The target is a DUF1580 domain-containing protein from Planctomycetia.

Target sequence: MVANPSTPNRNDSEPDPLRLLTEDVIPLKDVPAELPNRVDVSSVWRWAMRGVGGIRLETVKVGGKKLTSRQAVTRFIRATSRN

Starting minibinder sequence: SEFTIDGKRVSIISYRERNGIEEIKLRVIAPSGKEAIITIFKKGRDLDAFHQNSAGLSASVIIKIVFRLYPNVESYEVEESDDGNIFILARLRQ

Predicted structure:
Amino acid sequence: MVANPSTPNRNDSEPDPLRLLTEDVIPLKDVPAELPNRVDVSSVWRWAMRGVGGIRLETVKVGGKKLTSRQAVTRFIRATSRN
Amino acid sequence: SEFTIDGKRVSIISYRERNGIEEIKLRVIAPSGKEAIITIFKKGRDLDAFHQNSAGLSASVIIKIVFRLYPNVESYEVEESDDGNIFILARLRQ
Repeated sequence: MVANPSTPNRNDSEPDPLRLLTEDVIPLKDVPAELPNRVDVSSVWRWAMRGVGGIRLETVKVGGKKLTSRQAVTRFIRATSRN
Repeated sequence: SEFTIDGKRVSIISYRERNGIEEIKLRVIAPSGKEAIITIFKKGRDLDAFHQNSAGLSASVIIKIVFRLYPNVESYEVEESDDGNIFILARLRQ
């Protein structure tokens, strides 16, 4: 029996790692290739572990690997680049 | 300048500051000649160290290197992934 997901009380502002699994999932090491400027993989890990201005890159751990998504990277850049 | 931790030679290969964050890259050379890179980020009392799995440094070696450079570390946490990437979140004393 497939469990029917029920998320009526989910706050859209809170991270949902399962959301990432519905997106274009990529490992953290592949994030620099998605960006127009030179970004080191060490910076991507800092975004996930420490964050920038209190905003962290969303990740999910699958099979012991830390993953993100192209969409999560876009959300992170948008949130940390606000005027 | 260069120093040694557990037989490994450690040298600073770059330094820069961007957006209030100091970034330091270290080269670590094992007796075998194998090279590893550690990236350190410092912002105020927050100190981070990252090692990508390509060179197989242990968390204990990275922590010793961090302490040698920053003897005022008061606490730290280690995040390891199953593919061997290591991120250390440290806090410095005043």

All structures and effects on binding described here are predicted by computation, and none has been measured.

Mutant 1 makes the replacements D46F and H51A in binder strand 5, and is predicted to stabilize the complex. D46 lies against target R50 and forms a salt bridge with it, whereas F46 keeps only the packing. A flat ring may suit the arginine well enough to offset the lost charge pair, but H51A could also contribute, although position 51 makes no lasting target contact. This mutant becomes the template, the design on which further replacements are made.

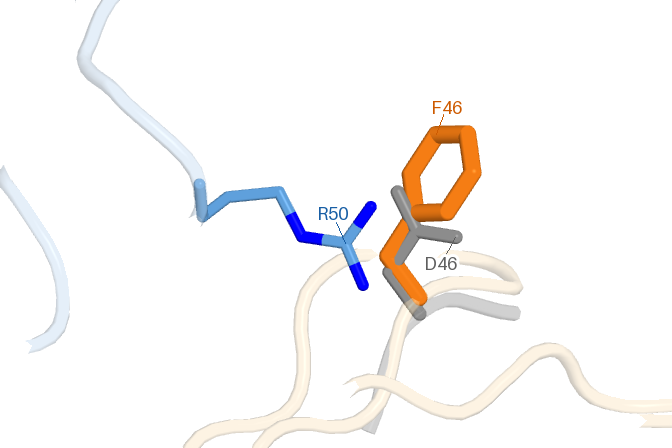
D46F beside target R50, with the old side chain in gray, the new one in orange and the target in blue. The close-ups each come from a single predicted structure, whose polar contacts are dashed; a bond that most other predictions lack is treated as absent in the text.

Mutant 2 combines F46G, D48E and F50Y in strand 5 with L89V in strand 7, and predicted affinity decreases sharply. In the template, binder D48 pairs with target R46 and R50, binder F50 covers target V41, S42 and W45, and binder F46 and L89 both meet target R50. The mutant cannot be placed reliably on the target, so the loss cannot be traced to one replacement.

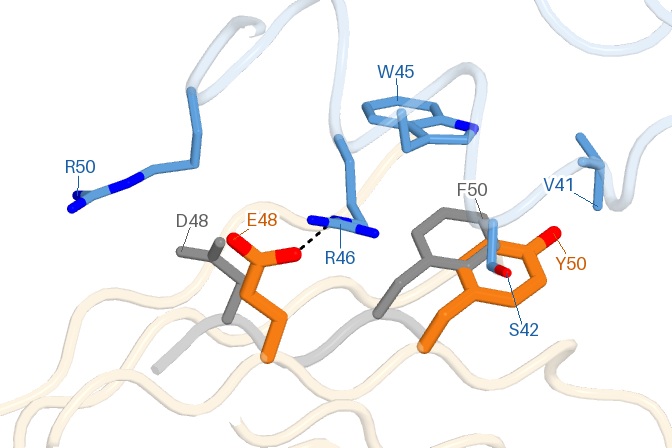
F50Y and D48E with target V41, S42, W45, R46 and R50.

In mutant 3, L47W in strand 5 and D83Q in a loop are computed to be highly unfavorable. Binder L47 only grazes target R50, as binder D83 does target K65. Such marginal contacts do not explain the result, and the mutant's binding geometry is uncertain.

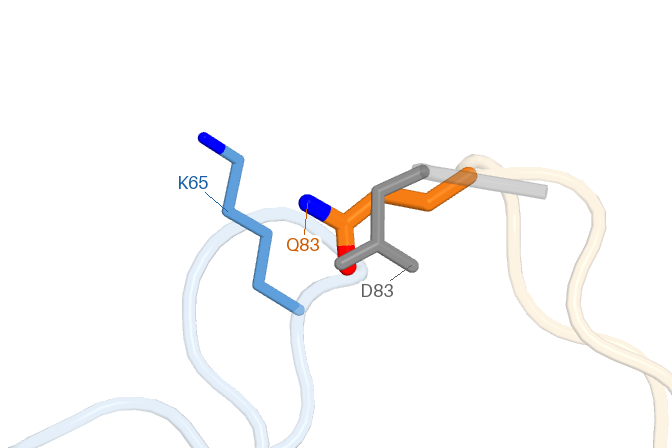
D83Q near target K65.

Mutant 4, with R18E in strand 2 and F87Y in strand 7, leaves predicted affinity essentially unchanged. Binder position 18 has no persistent target contact, and Y87 rests on target W45, R46 and M49 just as F87 does. The site appears to tolerate a hydroxyl on the ring. Neither replacement enters the template here.

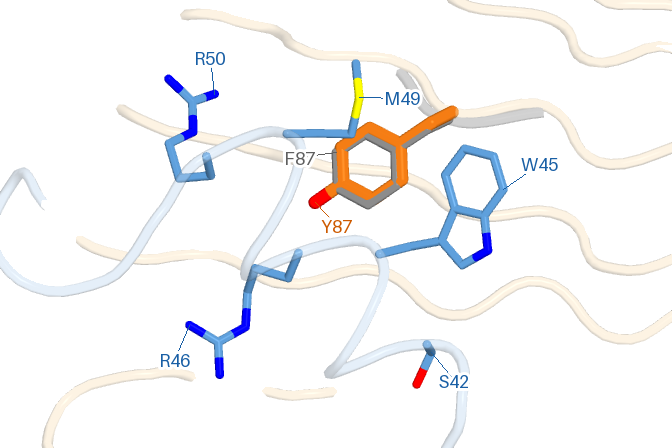
F87Y among target S42, W45, R46, M49 and R50.

Mutant 5 pairs I21D in strand 3 with N85L in strand 7 and is predicted to destabilize the complex greatly. Binder position 21 loses its light contact with target R46, while L85, like N85, lies against target W45. Elsewhere, binder D48 loses its salt bridge and packing with target R50, and binder F41 leaves target S42. These indirect changes may account for the cost.

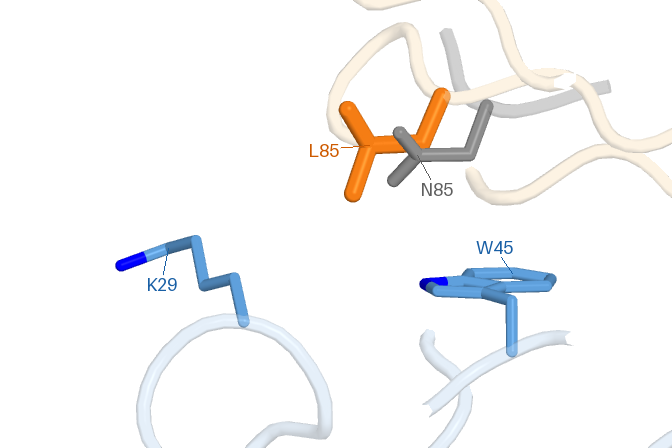
N85L with target K29 and W45.

With K25H, T39H, E80W and S81W, mutant 6 shows a large decrease in predicted affinity. In the template, K25 in strand 3 pairs with target D40, and T39 in strand 4 meets target S42. In strand 6, the E80 backbone hydrogen-bonds to target K61, and S81 brushes target W45, K61 and G64. No dependable bound model emerges, but a mostly neutral histidine could weaken the charge pair, and the tryptophans could crowd the interface.

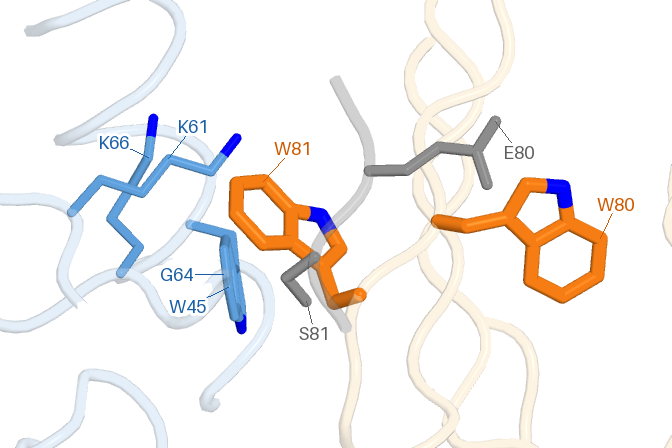
S81W and E80W with target W45, K61, G64 and K66.

Mutant 7 carries F46Y, E80Y, S81E and D83N, a set computed to be strongly unfavorable. It alters the ring facing target R50 and redistributes negative charge along binder strand 6 and the following loop, near target K61 and K65. The arrangement of acids beside these lysines may matter, although the mutant's placement is too uncertain to tell.

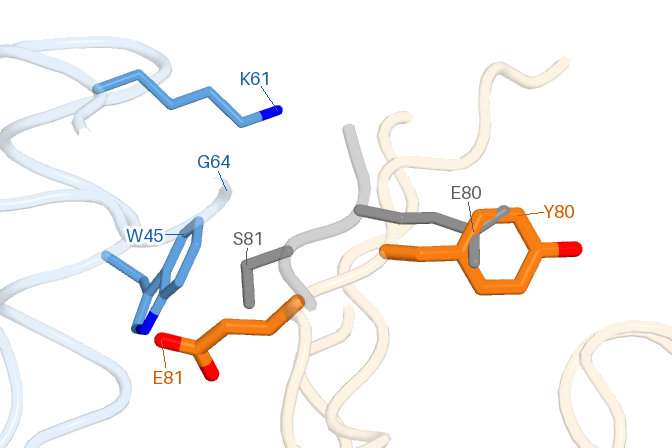
S81E and E80Y with target W45, K61 and G64.

Mutant 8 introduces D82A and L89R, and predicted affinity decreases. In the binder loop, A82 preserves the packing and backbone hydrogen bond of D82 with target G64. In strand 7, L89 packs against target M49 and R50, whereas R89 hydrogen-bonds to the M49 backbone and approaches target R56. Lost nonpolar contact and repulsion between the arginines are plausible causes.

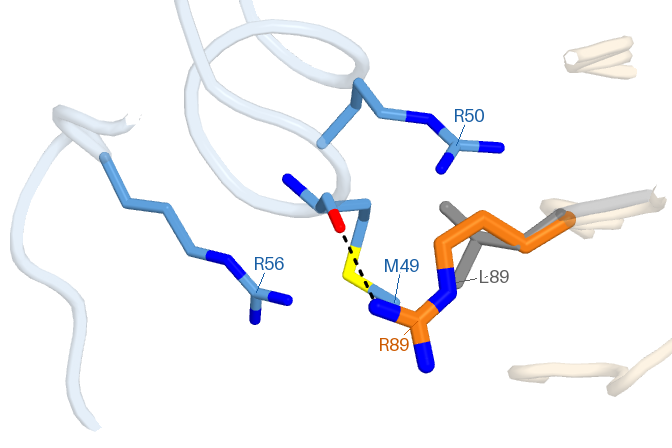
L89R with target M49, R50 and R56.

In mutant 9, F41M in strand 4 and F46L in strand 5 are predicted to destabilize the complex substantially. Binder M41 still reaches target R46 but no longer S42, and binder L46 stays on target R50. Other contacts shift both ways: the binder L47 backbone gains a hydrogen bond to target R50, while binder D48 moves its packing from target R50 to R46. Aromatic faces may fit these arginines better than aliphatic chains do.

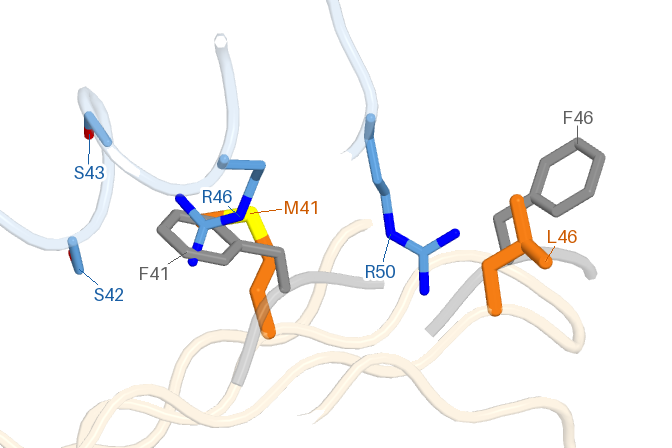
F41M and F46L with target S42, S43, R46 and R50.

For mutant 10, T39S with F46K, predicted affinity decreases steeply. Without the threonine methyl, binder S39 hardly reaches target S42. Binder K46 still lies along target R50 but brings a positive charge beside it, and binder D48 stops packing there. Repulsion and thinner packing probably both contribute.

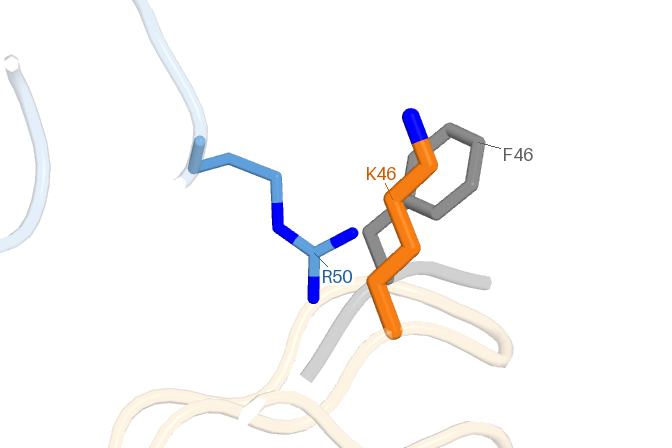
F46K next to target R50.

Mutant 11 contains F41E and F87T and is computed to be very unfavorable. The template's rings at these positions together cover S42, W45, R46 and M49 on the target helix. The mutant has no well-defined bound position, consistent with smaller, polar side chains failing to replace that broad nonpolar surface.

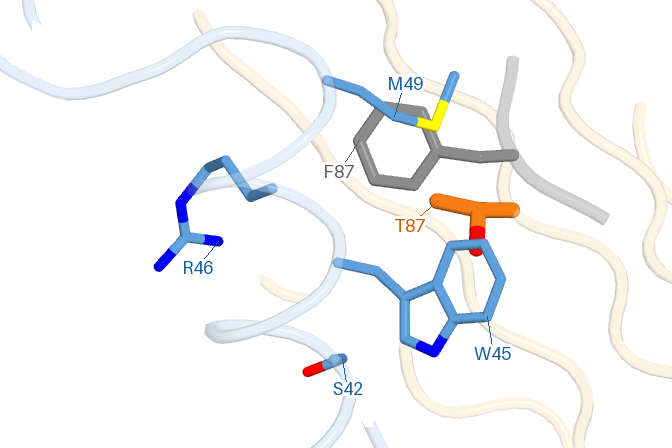
F87T with target S42, W45, R46 and M49.

A36R, F46S, A55K and L89P together form mutant 12, which is predicted to destabilize the complex severely. Binder positions 36, in strand 4, and 55, in a loop, make no sustained target contact before or after. Binder S46 and P89 only skim target R50, and the leucine's contact with target M49 is gone. Reduced packing is a likely cause, and proline may also distort strand 7.

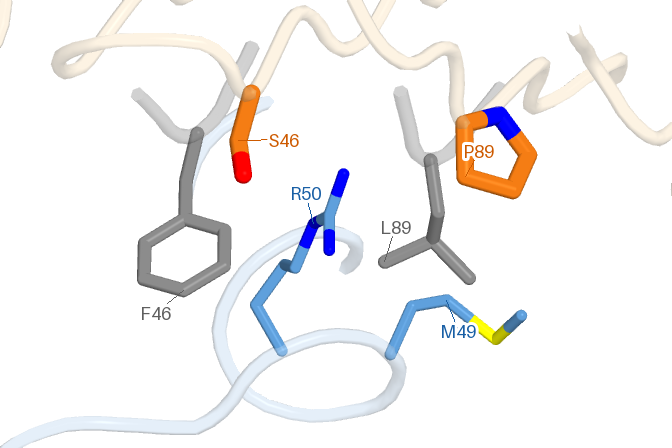
L89P and F46S with target M49 and R50.

Mutant 13 joins K25G to S81E, and predicted affinity decreases greatly. Glycine removes the binder side chain that pairs with target D40 and may loosen strand 3. Glutamate adds length and charge where binder S81 lightly meets target W45, K61 and G64. The modelled complex is too uncertain to show the new contacts.

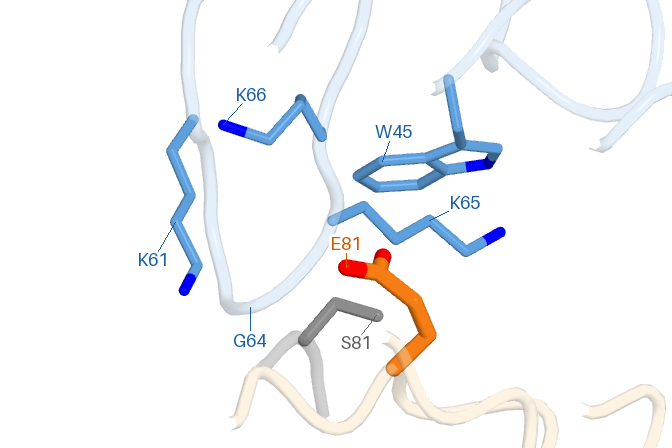
S81E with target W45, K61, G64, K65 and K66.

In mutant 14, E79I in strand 6 and D82E in the adjoining loop are computed to be unfavorable. Binder I79 keeps contact with target M49 but gives up the salt bridges to target K61 and K66. Binder E82 touches target G64 and K65 without the former backbone hydrogen bond to G64, and the bond from the binder E80 backbone to target K61 also disappears. Packing alone seems insufficient in this polar region.

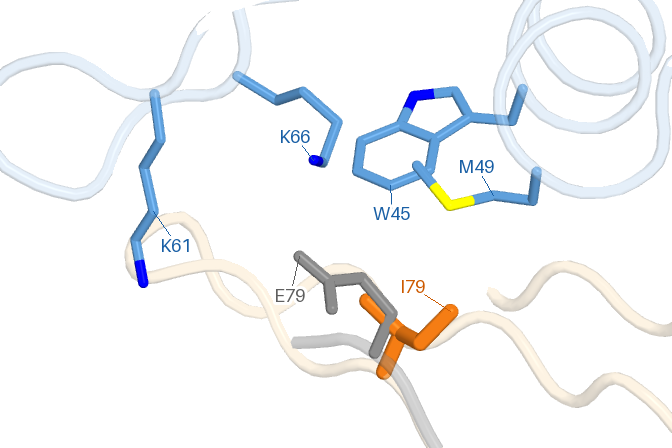
E79I with target W45, M49, K61 and K66.

Mutant 15, bearing I21E and L89Y, is predicted to destabilize the complex strongly. In the template, I21 sits at the edge of target R46, and L89 fits against target M49 and R50. Tyrosine may be too bulky there, but no trustworthy bound structure is available to separate its effect from that of the glutamate.

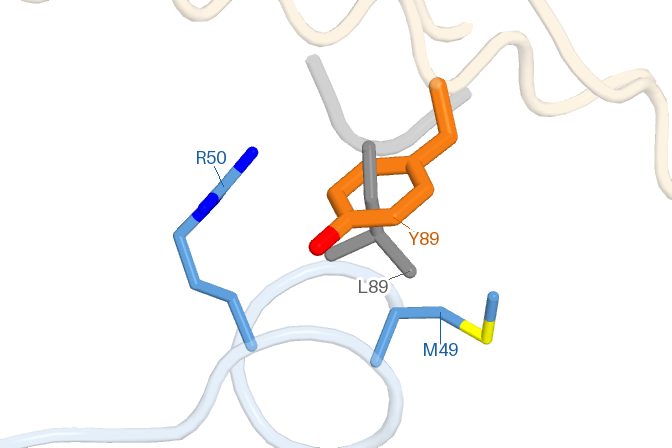
L89Y beside target M49 and R50.

Mutant 16 brings together T39R, L47E, N85Y and L89Q, with a large decrease in predicted affinity. Binder R39 trades packing on target S42 for a salt bridge to D40, which binder K25 no longer engages. Binder Y85 extends from target W45 to K29 and V41, while binder E47 remains marginal. Binder Q89 hydrogen-bonds to the target M49 backbone but leaves R50, which also loses its packing with binder D48 and its hydrogen bond with the binder A90 backbone. The new contacts apparently do not compensate for those displaced.

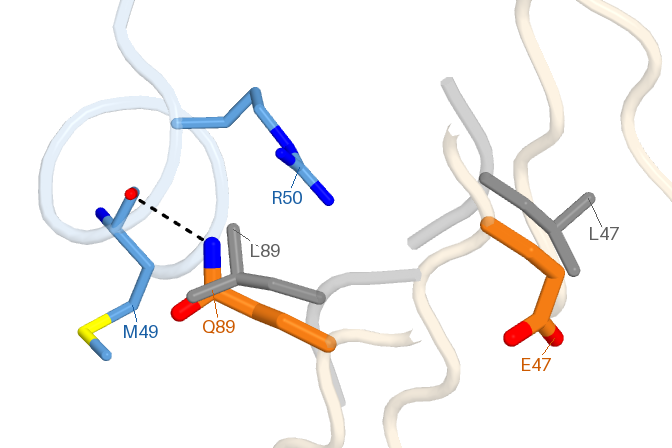
L89Q and L47E with target M49 and R50.

K25E and F41A, in mutant 17, are computed to be highly unfavorable. The first puts an acid where the binder's lysine pairs with target D40, and the second removes the ring that covers target S42 and R46. Repulsion and a packing gap are reasonable inferences, though the mutant's orientation on the target is unresolved.

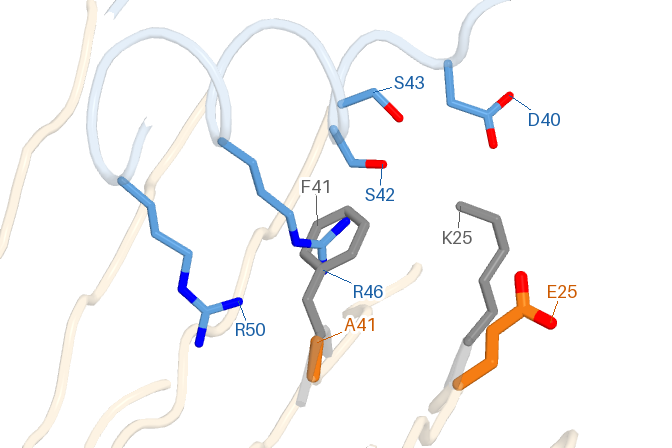
F41A and K25E with target D40, S42, S43, R46 and R50.

Mutant 18 combines I38V, I62L, S81D and F87Y, and predicted affinity increases. Binder positions 38, in strand 4, and 62, in helix 1, make no stable target contact, and Y87 retains the phenylalanine's partners. D81 packs against target W45, which S81 only brushes. Since F87Y makes little difference alongside R18E in mutant 4, the gain may come from S81D or from adjustments within the binder, but no replacement is isolated. All four enter the template.

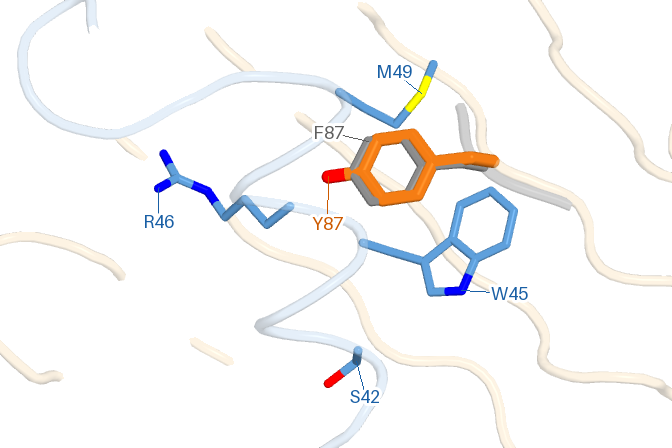
F87Y with target S42, W45, R46 and M49.

Mutant 18 is the best design overall. It carries I38V, D46F, H51A, I62L, S81D and F87Y, and has a confidently modelled interface and higher predicted affinity than the starting binder.

Final sequence: SEFTIDGKRVSIISYRERNGIEEIKLRVIAPSGKEAIVTIFKKGRFLDAFAQNSAGLSASVLIKIVFRLYPNVESYEVEEDDDGNIYILARLRQ

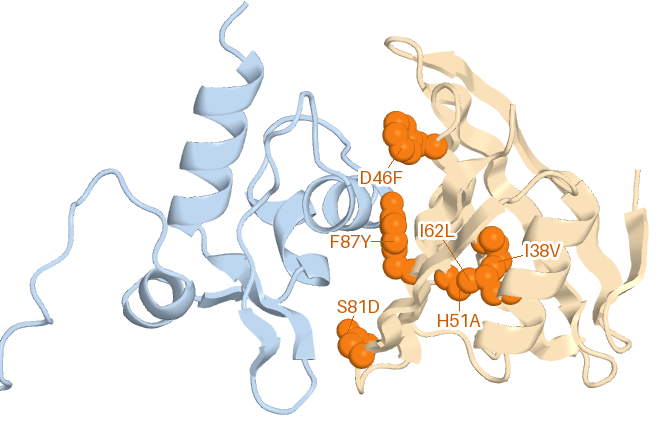
The whole final complex, with the target in pale blue, the binder in pale orange and side chains that differ from the start as orange spheres.

The predictions favor a binder that covers the target helix from V41 to R50 with aromatic and nonpolar side chains. Binder F41, F50 and either phenylalanine or tyrosine at 87 form this surface, with F46 on target R50 and leucine at 89 against target M49 and R50. Complementary charges surround it: binder K25 pairs with target D40, binder D48 with target R46 and R50, binder E79 with target K66, and, in the final design, binder D83 with target K65. Binder D81 and N85 add packing on target W45, while the backbones of binder E80, D82 and A90 hydrogen-bond to target K61, G64 and R50, respectively.

The predictions disfavor removing the interface rings, replacing binder L89, placing positive charge at binder positions 46 or 89, and losing the salt bridges of binder K25, D48 or E79, even when new contacts form. Because every mutant carries several replacements, these preferences for individual positions remain inferences.